# Shaping a nanobody against a single-stranded DNA-binding protein

The target was a single-stranded DNA-binding protein from Flavobacteriales.

Target sequence: MAGSINKVILVGNLGKDPELLNFENGGSILKFAIATSENYLDKEGFKKEKTEWHNIVFRSPKMIEIGQKYLKKGDKIYVEGKIRSSQWVDNNNQNRYSFEIAADSMTMLGSKHNNFQKNETQDVKDSAKDDLPF

Starting nanobody, numbered sequentially rather than by an antibody scheme: EVKLVESGGGLVQPGGSLRLSCAASGSILSFDLMGWYRQTPGKQRDLVADILTNGKSGYGDSVKGRFTISRDNTKNTVYLQMNSLKPEDTAVYYCYGWQWTDSEYWGQGTQVTVSS

Co-folded model of the target and the binder:
């Protein structure tokens, strides 16, 4: 049992609003994908961008609640979790598999839409506060 | 040891205002979510408002438009500005902190009483 590590650490942006999936046994999960990108130079010296998509799953009831309430398309998050795989045989007798990140923790980072509630309070004179926690 | 310390509660007349503060002590602790719950005797704690580190916030239906939550991440402090107070806002108000690791933290509570 001891002696192995299954750990994923990602920083990326949500591609869509999270989706709630309810199971027949009464349990639920919240699913969404985040994108990570990296830049590199190709053989001709041109800048290129490579984007990877990662499927994230929340299973804790509190994580699901907060994710539904606060996560939106475009939000940037830091997530830690474990990679999980699933395999099955489809209608054409072909092996299919998928991978997901079972999230253990997450931290909201800045988003492309600065939806800072400070502009609604009467004490907000600074319209954009640059003290995001990262 | 992490400790949430509320202040700013008290007695106020209907229509009045109060500002609650909650400071988190602890050398390196930060919360992903901070907020306020309230409880009247014999009832469960109800969400009043909560707020993420990036300033996104949510409110309970009975306080929306009257209460404003804000936070100062450099002071590790959350505030609740309560305007247009009503007798039904009378409760013990608890500061709440939560981390994505599913760790929950509660303050000891501060009494708010709205009465003439």
């Amino acid at each position: 049992m001891a002696g192995s590590i299954n750990k994923v650490i990602l920083v990326g942006n949500l591609g869509k609003d999270p989706e709630l999936l309810n199971f027949e046994n009464g349990g639920s999960i919240l699913k969404f994908a985040i994108a990570t990108s990296e830049n590199y130079l190709d053989k001709e010296g041109f800048k290129k961008e490579k984007t990877e998509w990662h499927n994230i799953v929340f299973r804790s009831p509190k994580m699901i609640e907060i994710g539904q309430k606060y996560l939106k398309k475009g939000d940037k998050i830091y997530v830690e979790g474990k990679i999980r795989s699933s395999q099955w045989v489809d209608n054409n007798n072909q092996n299919r598999y998928s991978f997901e990140i079972a999230a253990d923790s997450m931290t909201m980072l800045g988003s492309k839409h600065n939806n800072f509630q400070k502009n609604e309070t009467q004490d907000v004179k600074d319209s954009a506060k640059d003290d995001l926690p990262f | 040891e992490v400790k949430l310390v509320e202040s700013g509660g008290g007695l106020v007349q209907p229509g009045g205002s109060l500002r609650l503060s909650c400071a988190a002590s602890g050398s390196i602790l930060s919360f992903d979510l901070m907020g306020w719950y309230r409880q009247t005797p014999g009832k469960q704690r109800d969400l009043v408002a909560d707020i993420l580190t990036n300033g996104k916030s949510g409110y309970g239906d009975s306080v929306k438009g009257r209460f404003t939550i804000s936070r100062d991440n450099t002071k590790n402090t959350v505030y609740l500005q309560m305007n247009s107070l009503k007798p039904e806002d009378t409760a013990v108000y608890y500061c709440y902190g939560w981390q994505w690791t599913d760790s929950e933290y509660w303050g000891q509570g501060t009494q708010v009483t709205v009465s003439s």

All structures and binding outcomes here are a model's predictions, and none was measured in an assay.

## CDR3 beside the target's S60

The first mutant, T101→A/D102→H, had weaker predicted binding than the starting design. In the binder's CDR3, D102 had hydrogen-bonded to the target's S60, while T101 only grazed the target's D104. Losing a carboxylate that readily accepts a hydrogen bond from serine may have mattered, but the mutant could not be placed reliably, and the start remained the reference.

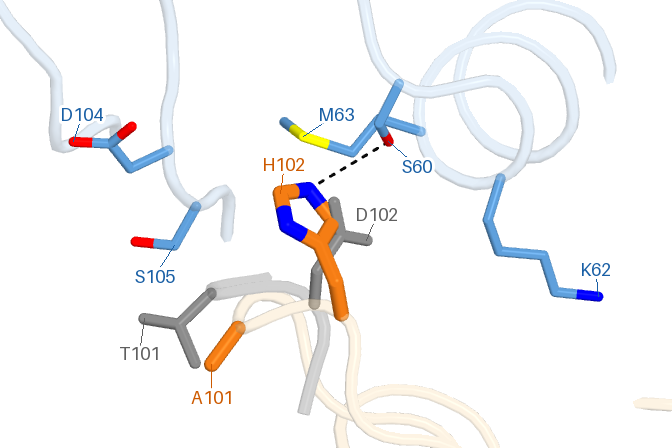
T101→A/D102→H near the target's S60, K62 and D104, with old side chains in gray, new ones in orange and target residues in blue. These views use one predicted model apiece and draw its polar contacts as dashes; the text follows the consensus of the predictions, so the two can differ.

## CDR2 at Y70 and CDR3 at K62

With L52→D/S57→P, the modelled interface deteriorated. The binder's L52 had rested against the target's Y70 and M108, with S57 at the fringe of Y70. Aspartate brings charge to a greasy patch and proline restricts the backbone, so either could have been responsible. No dependable pose emerged to settle the question.

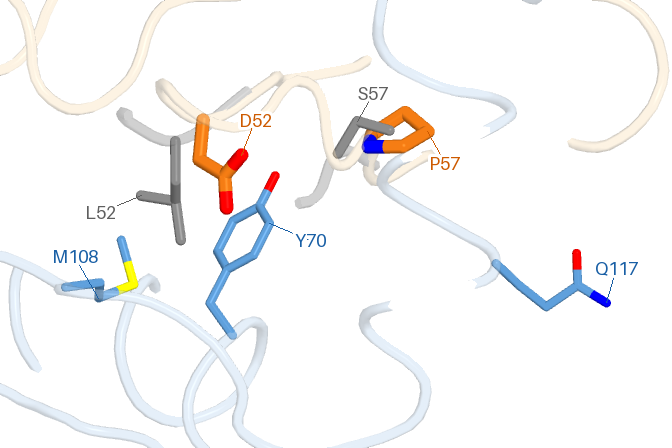
L52→D/S57→P beside the target's Y70 and M108.

L52→M made predicted binding much stronger, and this mutant became the reference. Methionine packed against the same target residues, Y70 and M108, so the visible changes lay elsewhere. The binder's framework residue Y37 gained a hydrogen bond to the target's K62. Its W100 picked up the target's G67 and L71 while giving up S105 and a hydrogen bond to the M106 backbone. Perhaps the flexible methionine let this particular design settle differently.

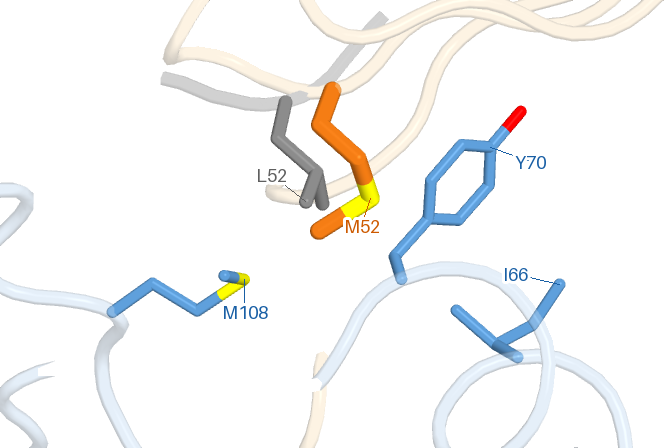
L52→M with the target's I66, Y70 and M108.

Predicted binding weakened with Y96→Q in CDR3. Tyrosine had lain against the target's K62, which glutamine hardly reached, suggesting that a broad ring suits the lysine's long hydrocarbon stem. Among other changes, the binder's D50 came close to the target's similarly charged E65, and its W100 lost the target's F58, G67 and L71. The swap was dropped.

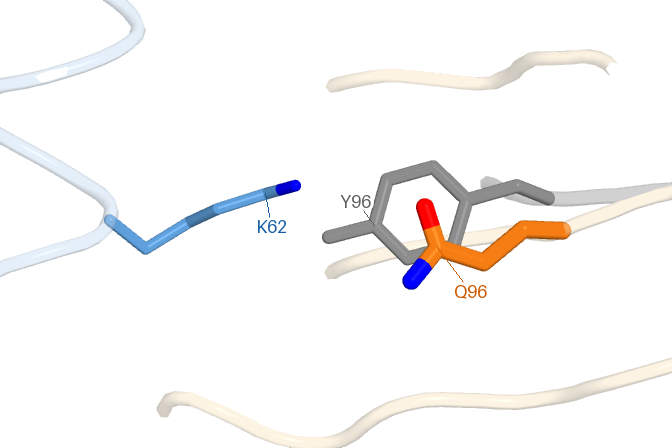
Y96→Q next to the target's K62.

The modelled interface improved with G55→D/G58→Y, and both CDR2 swaps were carried forward. Position 55 had no lasting target contact before or after. The binder's Y58 kept the glycine's backbone hydrogen bond to the target's Y70 and added packing against K69 and Y70, making it the likelier contributor, though it was not tested alone.

The binder's I51 also gained a backbone hydrogen bond to that tyrosine, and its M52 reached the target's I66. The D50 and W100 changes seen with Y96→Q recurred here, so they were evidently tolerable.

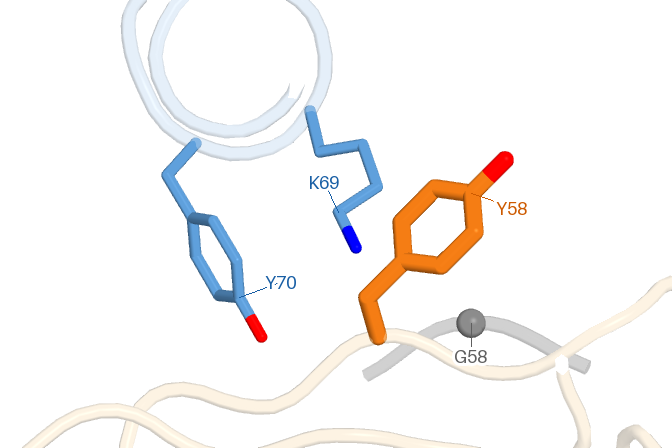
G58→Y alongside the target's K69 and Y70.

K56→A/W98→Y gave stronger predicted binding and became the new reference. The binder's K56 had formed a salt bridge with the target's D75, hydrogen-bonded to the Y70 backbone and packed on Y70 and M108. Alanine kept only the Y70 packing. In CDR3, the smaller ring at 98 held on to the target's K62 and I66 but let go of M63, and back in CDR2, I51 lost its hydrogen bond.

These losses do not explain the gain. Exposed salt bridges often contribute little, however, because water competes for both charges.

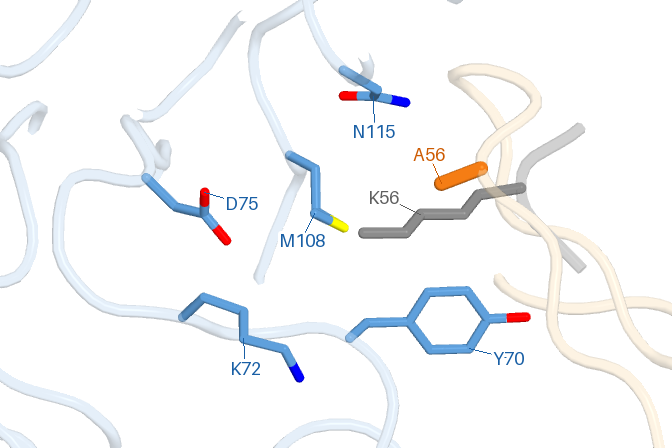
K56→A near the target's Y70, D75 and M108.

Reversing an earlier swap with M52→L left predicted binding essentially unchanged, and the reference kept methionine. Leucine packed on the target's Y70 and M108, where methionine had been touching I66 and Y70. The binder's D55 reached the target's K112, while its L33 lost Y70. Methionine's earlier advantage apparently depended on the surrounding residues, since either hydrophobic side chain now served.

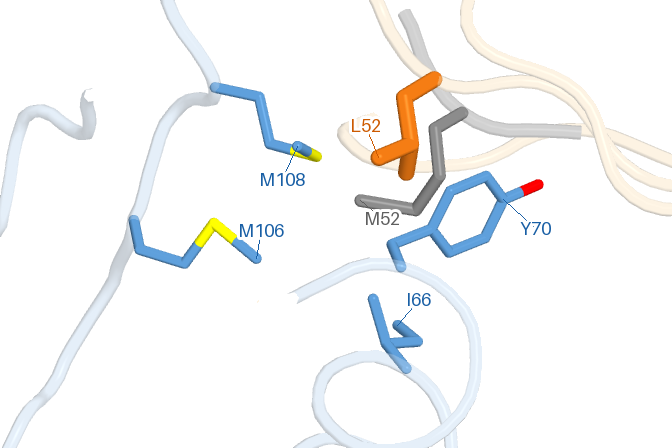
M52→L among the target's I66, Y70, M106 and M108.

## CDR3 between the target's helix and strand

The modelled interface deteriorated sharply with W100→G. In the reference, the binder's tryptophan spanned the target's helical M63 and I66 and its strand residues S105 and M106, and again hydrogen-bonded to the M106 backbone. Glycine merely brushed the target's D104 and S105. The binder moved, and a new backbone hydrogen bond between its T101 and the target's D104 did not compensate. This lone swap points to the large indole ring as an anchor.

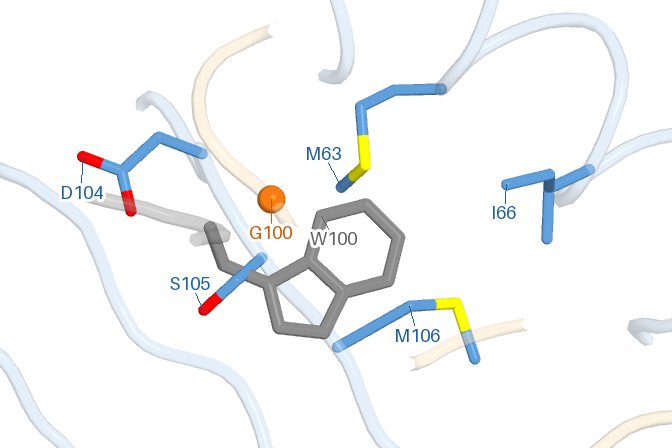
W100→G with the target's M63, I66, D104, S105 and M106.

Y96→H/D102→K weakened predicted binding. The binder's Y96 had both packed against and hydrogen-bonded to the target's K62, and its D102 had bonded to S60. The pose changed, and each replacement barely met its former partner. Histidine, like glutamine before it, may have been too short, while the new lysine put positive charge in the neighbourhood of the target's K62.

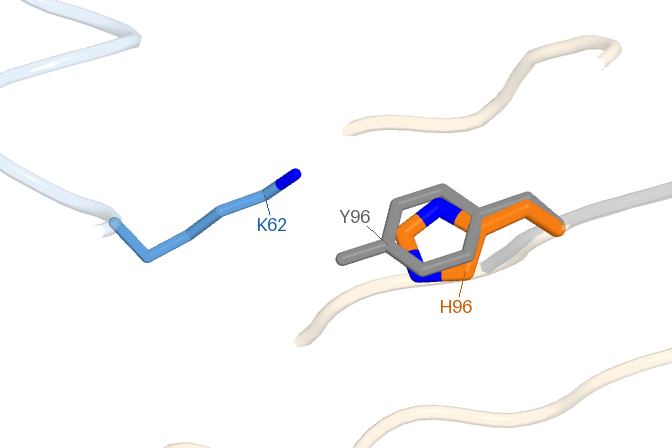
Y96→H beside the target's K62, with the old binder superimposed on the new pose.

## Around the target's K69 and Y70

Predicted binding was much weaker for D50→E/D102→Y. In CDR2, glutamate preserved the salt bridge to the target's K69, along with packing and a hydrogen bond to Y70, and it still sat near the negative E65. But the binder shifted, and its backbone hydrogen bonds to Y70 from positions 50 and 58 disappeared. Its Y102 lost the target's S60 and only skimmed D104. Glutamate's extra carbon may have upset a close fit, although the swap at 102 could also account for the decline.

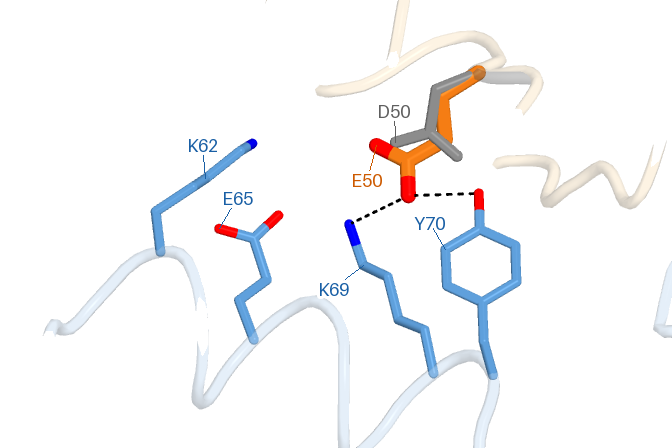
D50→E near the target's E65, K69 and Y70, with the old binder superimposed on the new pose.

L33→F/D102→Y also caused a large drop in predicted binding. The binder's L33, in CDR1, had nestled against the target's I66 and Y70, where phenylalanine might be too bulky. The model found no trustworthy pose, though, and the mutant shared D102→Y with the previous one, so the case against phenylalanine stayed open.

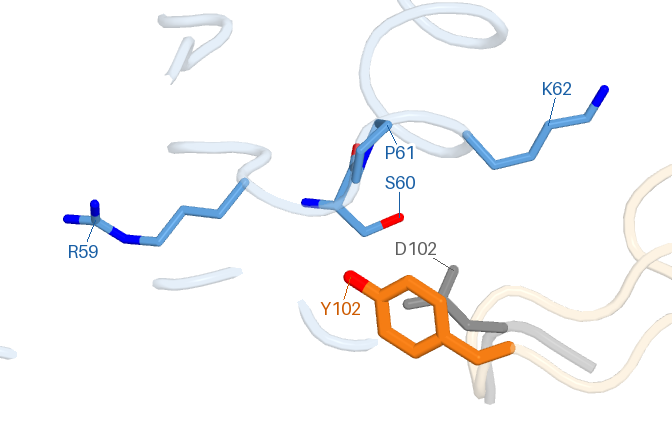
D102→Y near the target's R59, S60, P61 and K62, with the mutant superimposed on the reference pose.

With N54→W/S57→L, the modelled interface deteriorated greatly. The binder's N54 had lightly touched the target's M108, G110 and S111, whereas tryptophan packed on T107. Position 57 stayed on the margin of the target's Y70. As the pose moved, the binder's L47 met the target's K69, but its Y58 lost the backbone hydrogen bond to Y70. Added bulk at the edge of CDR2 may have pried the loop from its seat.

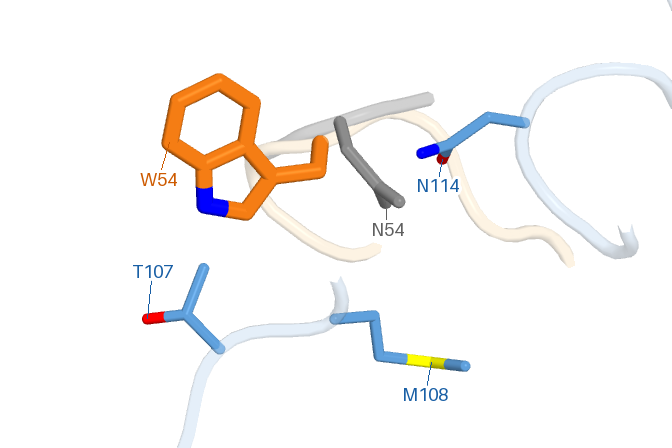
N54→W by the target's T107 and M108, with the old binder superimposed on the new pose.

D50→G/Y58→F left predicted binding far weaker. Glycine gave up all of the aspartate's contacts, including the salt bridge to the target's K69 and the hydrogen bonds to Y70. The binder repositioned, and its F58 packed on the target's I66, Y70 and M108 without the former backbone hydrogen bond. The binder's L33 and M52 both left Y70, and new contacts, such as its Y37 bonding to the target's E65, were not enough. The polar network around D50 probably helped align the binder, though the missing hydroxyl at 58 may also have counted.

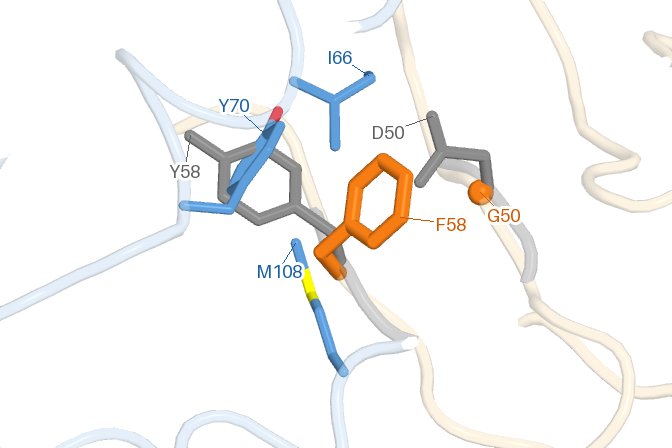
D50→G/Y58→F with the target's I66, Y70 and M108, the old binder superimposed on the new pose.

## The edge of CDR2 and the rings of CDR3

The modelled interface deteriorated with D55→V/Y98→W. The binder's V55 made only glancing contact with the target's F116, where aspartate had had no regular partner. Tryptophan at 98 regained the target's M63, and the binder's I51 recovered its backbone bond to Y70, but the pose shifted and the binder's D102 lost the target's S60. Together with K56→A/W98→Y, this hints that tyrosine suits position 98 better, though neither mutant isolated it.

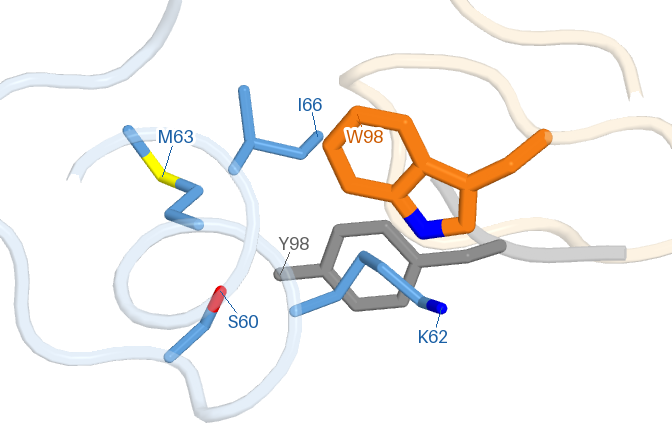
Y98→W among the target's S60, K62, M63 and I66.

Predicted binding fell steeply for A56→M/W100→L. The binder's M56 extended beyond the target's Y70 to M108, K112 and H113. Its L100, however, retained only packing on the target's M106, losing M63, I66, S105 and the backbone hydrogen bond. Leucine has neither tryptophan's breadth nor its ring NH, and the glycine result makes this swap the likelier cause.

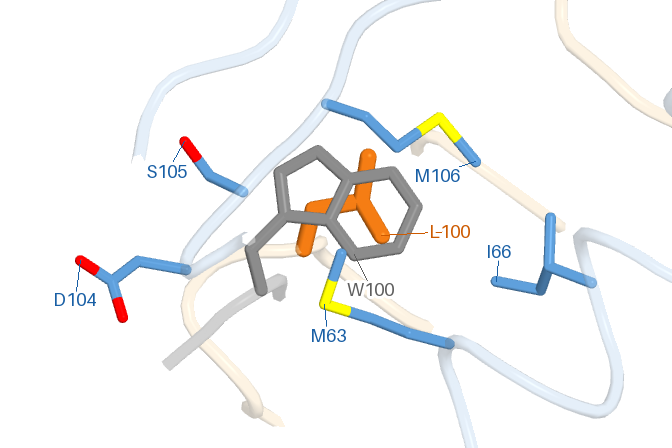
W100→L with the target's M63, I66, S105 and M106.

A56→Y/D102→T made the modelled interface deteriorate markedly. The binder's Y56 added packing on the target's M108, S111 and K112 and a hydrogen bond to the S111 backbone. Meanwhile the pose moved, and its T102 scarcely touched the target's S60. Either the bulk at 56 or the lost carboxylate at 102 could have outweighed the added contacts.

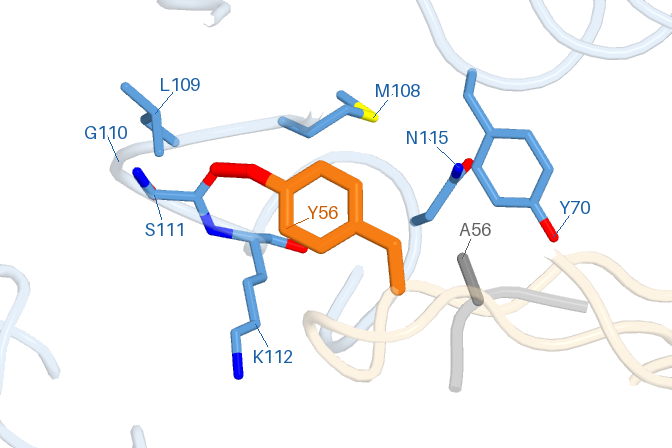
A56→Y near the target's Y70, M108, S111 and K112.

## The interface as a whole

The best design carried L52→M/G55→D/K56→A/G58→Y/W98→Y. Its predicted binding was much stronger than the starting nanobody's, and the model had moderate confidence in its interface.

Its sequence: EVKLVESGGGLVQPGGSLRLSCAASGSILSFDLMGWYRQTPGKQRDLVADIMTNDASYYGDSVKGRFTISRDNTKNTVYLQMNSLKPEDTAVYYCYGYQWTDSEYWGQGTQVTVSS

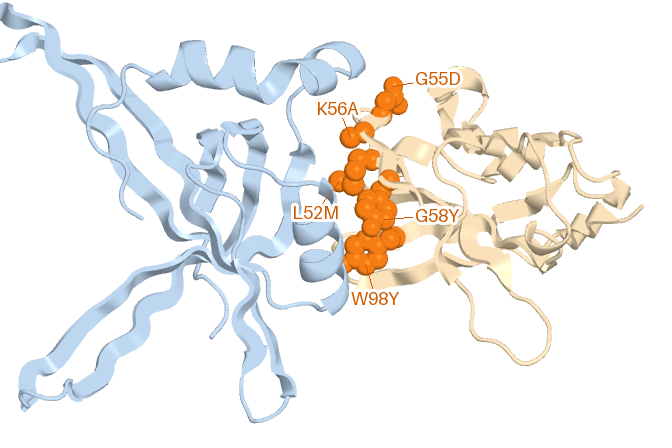
The whole final complex, with the target in pale blue, the binder in pale orange and side chains that differ from the start as orange spheres.

The predictions favor a binder that surrounds the target's Y70 and grips the neighbouring helical residues. On the binder, that means hydrophobic side chains at 33 and 52, with leucine at the first and methionine or leucine at the second. It also means a short acid at 50 to meet the target's K69 and Y70, and a tyrosine at 58 to pack against both.

In CDR3, the clearest preferences are for tryptophan at 100, bridging the target's M63, I66 and M106, and tyrosine at 96, which joins the binder's Y37 in holding the target's K62. Tyrosine at 98 and aspartate at 102, facing the target's S60, are favored more tentatively. Every mutant that replaced D102 fared worse, but each carried another swap.

The predictions argue against shrinking the binder's rings at 96 and 100 or disturbing its hydrogen bonds to the target's Y70 from 50 and 58. Large hydrophobic side chains at the binder's 54 and 56 also look unpromising, since reaching further along the target never made up for contacts lost at the centre.